# A minibinder against a Rhodopseudomonas SecDF P1 head subdomain protein

The starting design is a 64-residue minibinder that lays a sheet and a helix against its target, a SecDF P1 head subdomain domain-containing protein from Rhodopseudomonas.

Target sequence, possibly one domain of the protein: MINSFSVVTGGRITERPIAFSLVYRRRRVDVELPDVVAIEAHEDITFVLPDGELKSFRAPRVAVTLAPRGQLQIQRLTTAHVGEVMKILVCNEVVSRPRIREPLGQHPTFNITANDFADAEALAVKMRRGWVRPELRVVGGVTT

Starting binder: MKKLPYKKKGMTLSLEIYSDPSSYKLVITIEYGGKIERFIFQTSNKEYYKDVIKSFKELLDSLK

Predicted complex (target, then binder):
Amino acid sequence: MINSFSVVTGGRITERPIAFSLVYRRRRVDVELPDVVAIEAHEDITFVLPDGELKSFRAPRVAVTLAPRGQLQIQRLTTAHVGEVMKILVCNEVVSRPRIREPLGQHPTFNITANDFADAEALAVKMRRGWVRPELRVVGGVTT
Amino acid sequence: MKKLPYKKKGMTLSLEIYSDPSSYKLVITIEYGGKIERFIFQTSNKEYYKDVIKSFKELLDSLK
């Protein structure tokens, strides 16, 4: 028998927020923020020519870089459903419906298209804030 | 599928274009010095698809 005393003040373990979800019919993967390395809004793709000159073209988007666990989660679901249309959700709202032409997660970074840079910035902010599942926010369903 | 290739001084730029009635994919590849970068865009937004292709073509026209 362990005889020990501890004083425990009231507190709750905070749930890990979800950066985005990938959904196909009844199948769902929620990618948590700790599994996301970076969320970056971009207006352009920029590259360097052989002579050192910078060139760019417009491609407004959110670039999402995943840690290995997040890569594996997305890769598993997308590999199973190549050719199908999936939903990308941010804050549990659909933001994109890509047809999966090749598995995602083979490269750590993928892109979510946006109409312009302002929309990309707003989406990136929502992803960084995260979303907590409703059942984990309301313990026991006793709140009013 | 369409390709818009460009090659100059050991650099390759290409745009691969895939379309279905309700789905669009763009693959942009930059290859230089044995390094390859790929940017993949999948969207249901036809205007986004057209705008990116237009912007990429304008870039290609500016390279001489």

Hydrophobic binder side chains cover target Ile45, Phe47, Leu49 and Phe57. The binder's helix also runs past target Ala59 and Pro60, while polar residues on its sheet meet the target's charged loop at Arg99, Arg101 and Glu102. All structures and binding outcomes here are computed, not measured.

## The hydrophobic patch around target Phe47 and Phe57

The first candidate is M11F, at a methionine resting on target Phe47, Leu49 and Pro50. This variant is predicted to be the stronger binder and becomes the running best. Phenylalanine touches the same residues, so its rigid ring probably just fits them better.

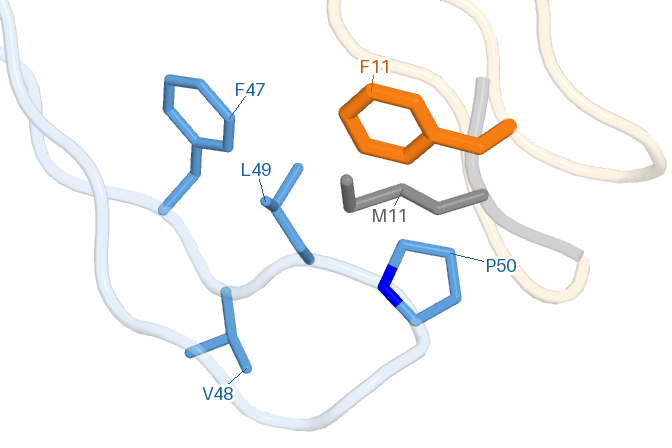
M11F beside target Phe47, Leu49 and Pro50, with the old side chain gray, the new one orange and target residues blue. Each close-up shows one of several predicted models, with close polar atoms joined by dashes; the text follows the consensus of the predictions, so the two can differ.

F11H/Y18M replaces that ring and a tyrosine lying against target Arg101. The computed binding call is a large loss. No reliable pose emerges; polar histidine may suit the greasy patch poorly, but either change could be responsible.

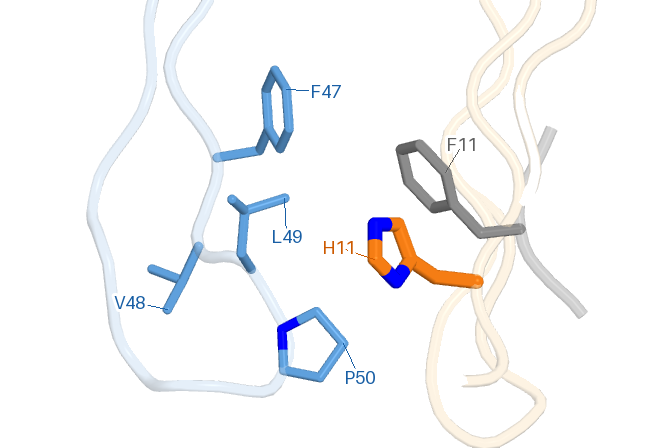
F11H with target Phe47, Leu49 and Pro50.

F56V shrinks a helix residue that leans on target Phe57. Should it be made, recognition of the target is expected to deteriorate. Valine still reaches that ring, but binder Ser55 loses its hydrogen bond to the target Arg58 backbone. Less bulk may let the helix settle differently.

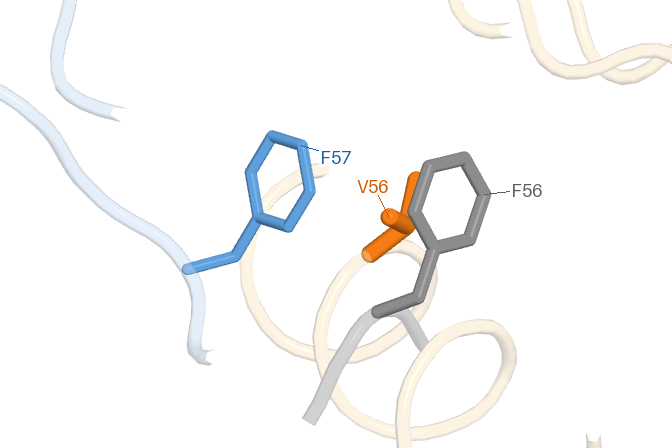
F56V next to target Phe57.

## The target's charged loop and the binder's helix

S44D/S62E replaces a loop serine with no steady partner and a helix serine that grazes target Lys55. In silico, the pair should raise affinity, and both changes carry forward. Binder Asp44 sits against target Arg97 and hydrogen-bonds to its backbone and to target Ser96, while binder Glu62 forms a salt bridge with target Lys55. Acids plausibly suit these basic surroundings, though their contributions cannot be separated.

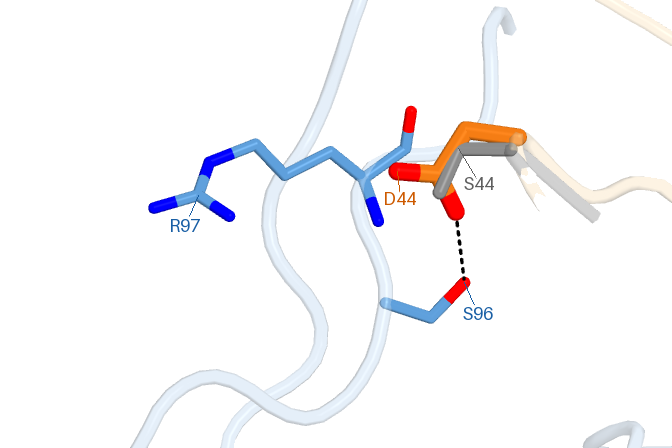
S44D near target Ser96 and Arg97, with the old binder laid onto the new pose.

I28V/Q42D alters an isoleucine touching target Phe57 and a glutamine hydrogen-bonded to the backbone of target Arg101 and Glu102. Here's the takeaway: predicted binding holds steady, and the running best stays. Valine also reaches target Ile45, aspartate only skims the loop, and binder Ser23 gains a hydrogen bond to target Arg101. Gains and losses may cancel.

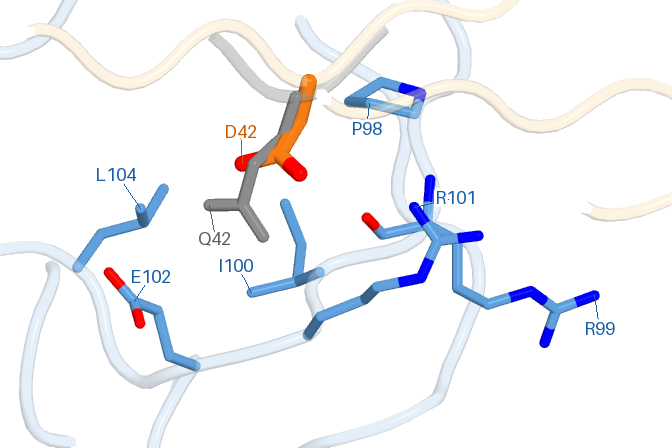
Q42D along the target loop from Pro98 to Glu102.

K25R/S55T changes a lysine salt-bridged to target Glu102 and the serine bonded to the target Arg58 backbone. Built from the running best, it is modelled as a far weaker binder. Arginine keeps the bridge, but threonine trades the hydrogen bond for contact with target Phe57. Binder Arg38 also loses its bridge to target Glu102, and binder Val52 leaves target Ala59. Either larger side chain might disturb its neighbours.

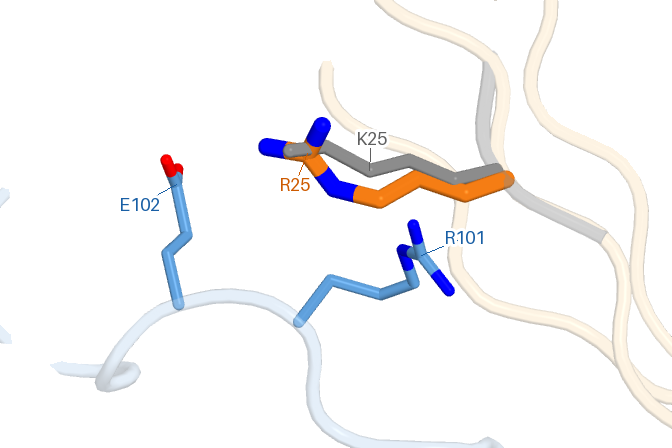
K25R with target Arg101 and Glu102.

Q42E puts a charge on the glutamine that holds the target loop's backbone. The predicted call is a loss. Glutamate touches target Pro98 and forms a salt bridge with target Arg101, but the backbone bonds disappear. Unlike an amide, it cannot donate a hydrogen bond, although the earlier aspartate candidate suggests this is only part of the story.

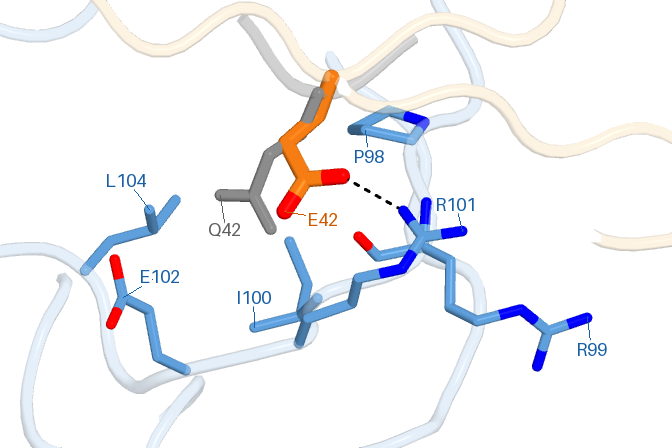
Q42E among target Pro98, Arg101 and Glu102.

Q42N/D44G shortens the same glutamine and removes the side chain that engages target Ser96 and Arg97. With both made, modelled recognition deteriorates sharply. Asparagine hardly reaches the target, glycine has no steady contact, and binder Arg38 loses its bridge to target Glu102. Releasing two nearby holds on the loop probably explains the drop.

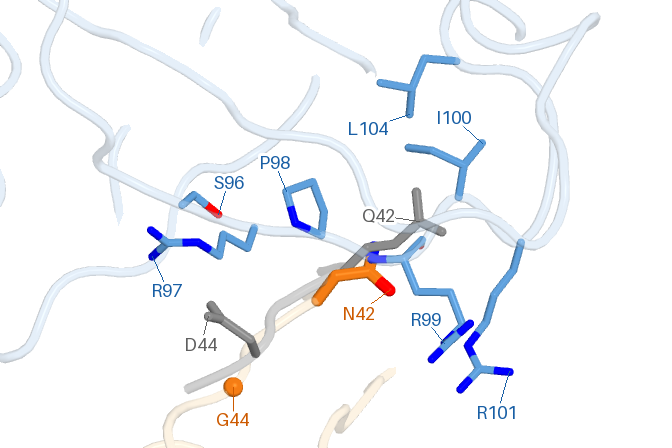
Q42N/D44G facing the target stretch from Ser96 to Arg101.

## The surface around target Pro60 and Thr113, and the sheet beside it

I28V/Y48Q trims the isoleucine on target Phe57 and replaces a tyrosine that lies across target Ala59, Pro60, Thr113 and Ala114, hydrogen-bonding to the proline's backbone. By computation, this should lower affinity. Valine again adds target Ile45. Glutamine bonds to target Thr113 and Asn115 but leaves Ala59 and Pro60, suggesting it cannot span both sides as the ring does.

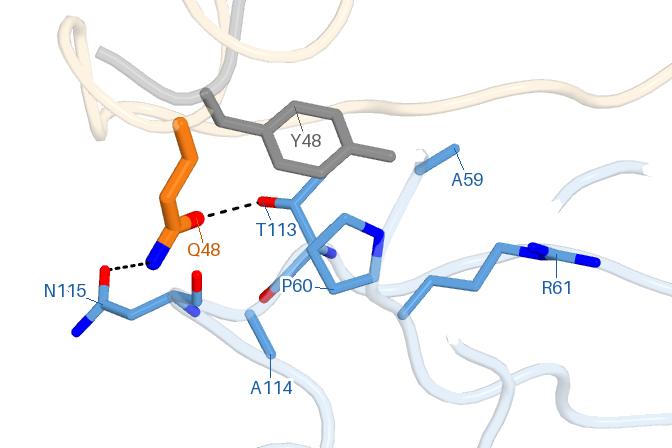
Y48Q with target Ala59, Pro60, Thr113 and Asn115.

D20E/I40L lengthens an aspartate salt-bridged to target Arg101 and reshapes an isoleucine touching target Glu102. The takeaway is that predicted binding improves, making this the running best. Glutamate keeps the bridge and now also lies against the arginine, which gains a hydrogen bond from binder Ser23. Leucine retains its contact, and its backbone bonds to target Asn111. Longer reach, a better-seated strand or both may help.

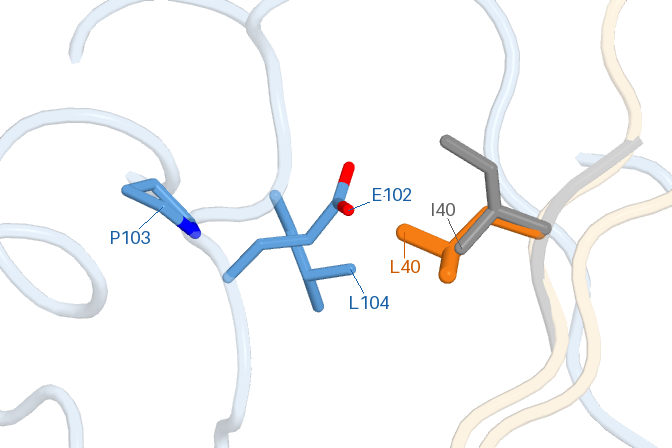
I40L beside target Glu102, Pro103 and Leu104.

Y48R changes only the tyrosine spanning target Pro60 and Thr113. The variant is predicted to bind more weakly than the running best. Arginine bonds to target Asn115 and the Thr113 backbone but abandons Ala59 and Pro60, and binder Asn45 loses its own bond to target Asn115. New polar contacts apparently do not replace the ring's fit.

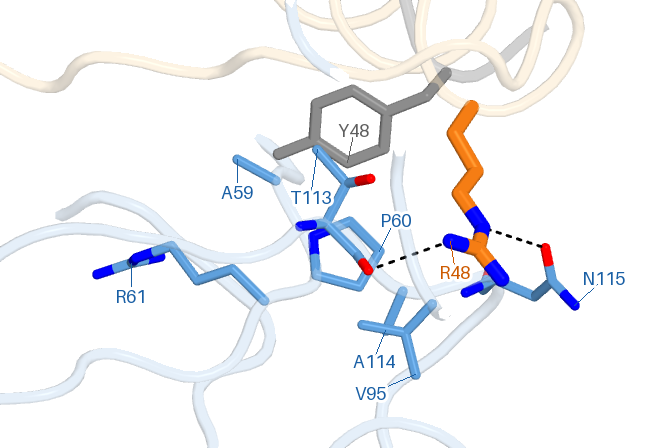
Y48R amid target Pro60, Thr113, Ala114 and Asn115.

F39Y adds a hydroxyl to a ring resting on target Ile45. The computed call is no change, so it is not kept. Tyrosine makes the same contact, and its hydroxyl seems to find nothing useful.

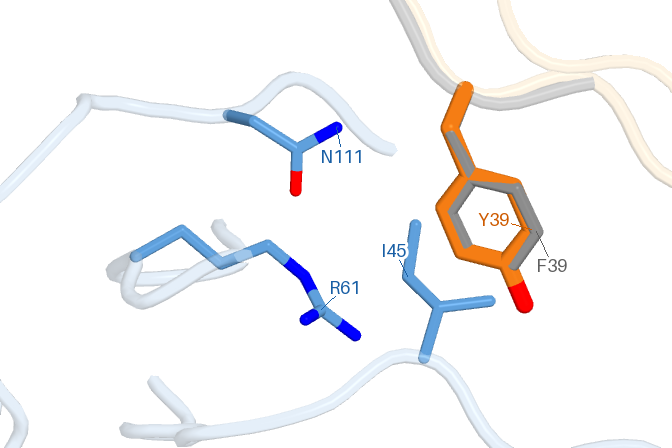
F39Y near target Ile45, Arg61 and Asn111.

S19A/Y48Q changes a serine that brushes target Arg101, plus the tyrosine on target Pro60. Should both be made, recognition is expected to deteriorate greatly. Alanine remains marginal, while glutamine shifts to target Thr113 and Asn115, and binder Asn45 loses its hydrogen bond. New contacts with target Arg99 and His107 appear not to compensate. The contacts leave the size of this drop unexplained.

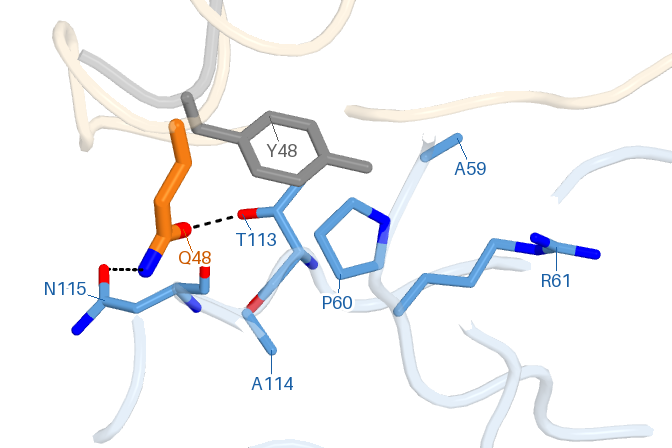
Y48Q against target Pro60, Arg61 and Thr113.

Y18Q/Y48Q replaces the tyrosines on target Arg101 and Pro60, respectively. In silico, it should lower affinity substantially. Binder Gln18 still touches the arginine, but binder Gln48 gives up target Ala59 and Pro60, and the bond from binder Asn45 goes again. Losing both rings may compound the cost.

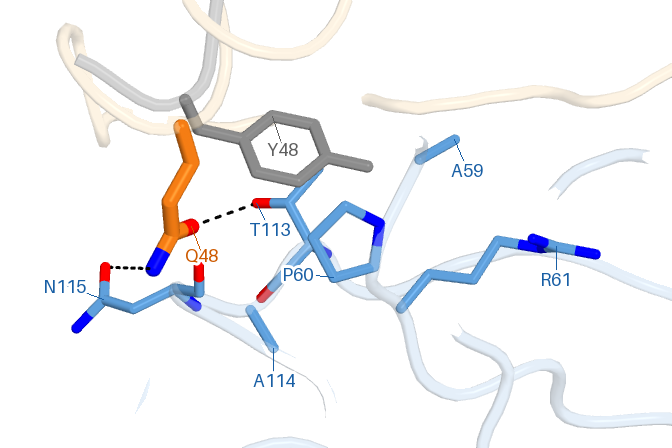
Y48Q alongside target Ala59, Pro60 and Ala114.

F39Y/Y48Q combines the hydroxyl beside target Ile45 with removal of the ring on target Pro60. The takeaway here is that modelled binding deteriorates. Binder Tyr39 keeps its contact, and glutamine again bonds to target Thr113 and Asn115 instead of Pro60. Since F39Y alone is neutral, Y48Q is the likely cause.

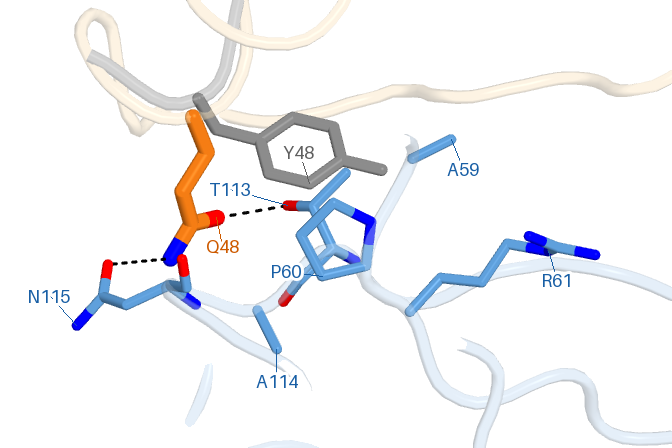
Y48Q with target Pro60, Thr113 and Asn115.

## Contacts with target Ala59, Arg101 and Ile45

Y18Q/V52I changes the tyrosine on target Arg101 and enlarges a valine touching target Ala59. This candidate is predicted to be the weaker binder. Glutamine now scarcely meets the arginine; isoleucine keeps its contact, but binder Ser55 no longer rests against target Arg58. Crowding under the helix is possible, though V52I is not tested alone.

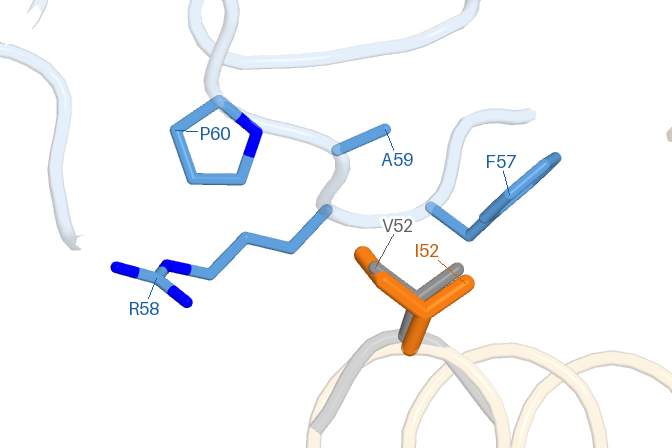
V52I by target Phe57, Arg58, Ala59 and Pro60.

Y18Q/F39Y changes the rings on target Arg101 and Ile45. The predicted binding call is no change, and the running best stands. Both new side chains keep those contacts, suggesting that binder position 18 need not be aromatic.

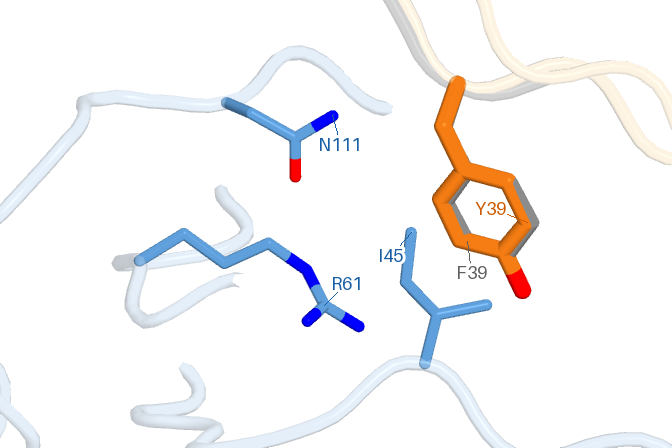
F39Y with target Ile45, Arg61 and Asn111.

## The whole interface

The best design overall carries M11F/D20E/I40L/S44D/S62E. Its modelled interface is confident, and it is predicted to bind far better than the start.

Final binder: MKKLPYKKKGFTLSLEIYSEPSSYKLVITIEYGGKIERFLFQTDNKEYYKDVIKSFKELLDELK

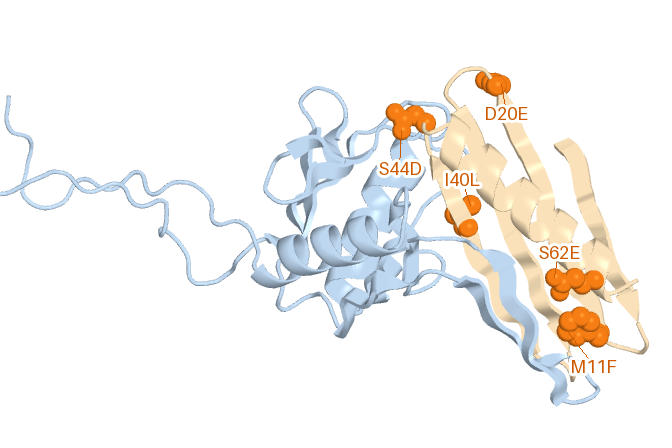
The final complex, with the target pale blue, the binder pale orange and side chains that differ from the start as orange spheres.

The predictions favor aromatic binder residues at three places: Phe11 on target Phe47, Leu49 and Pro50, Phe56 on target Phe57, and Tyr48 spanning target Pro60 and Thr113. Around these, they favor acids facing basic residues, with binder Glu20, Asp44 and Glu62 meeting target Arg101, Arg97 and Lys55. The support for those acids, and for binder Leu40, comes from paired changes.

They also favor keeping binder Gln42 against the target loop's backbone and, less certainly, the compact Val52 and Ser55 on the binder's helix. Binder position 39 accepts either phenylalanine or tyrosine. The predictions argue against shrinking binder Phe56 to valine, stripping the contacts at binder positions 42 and 44 together, or trading binder Tyr48 for a flexible polar side chain, even one that makes new hydrogen bonds.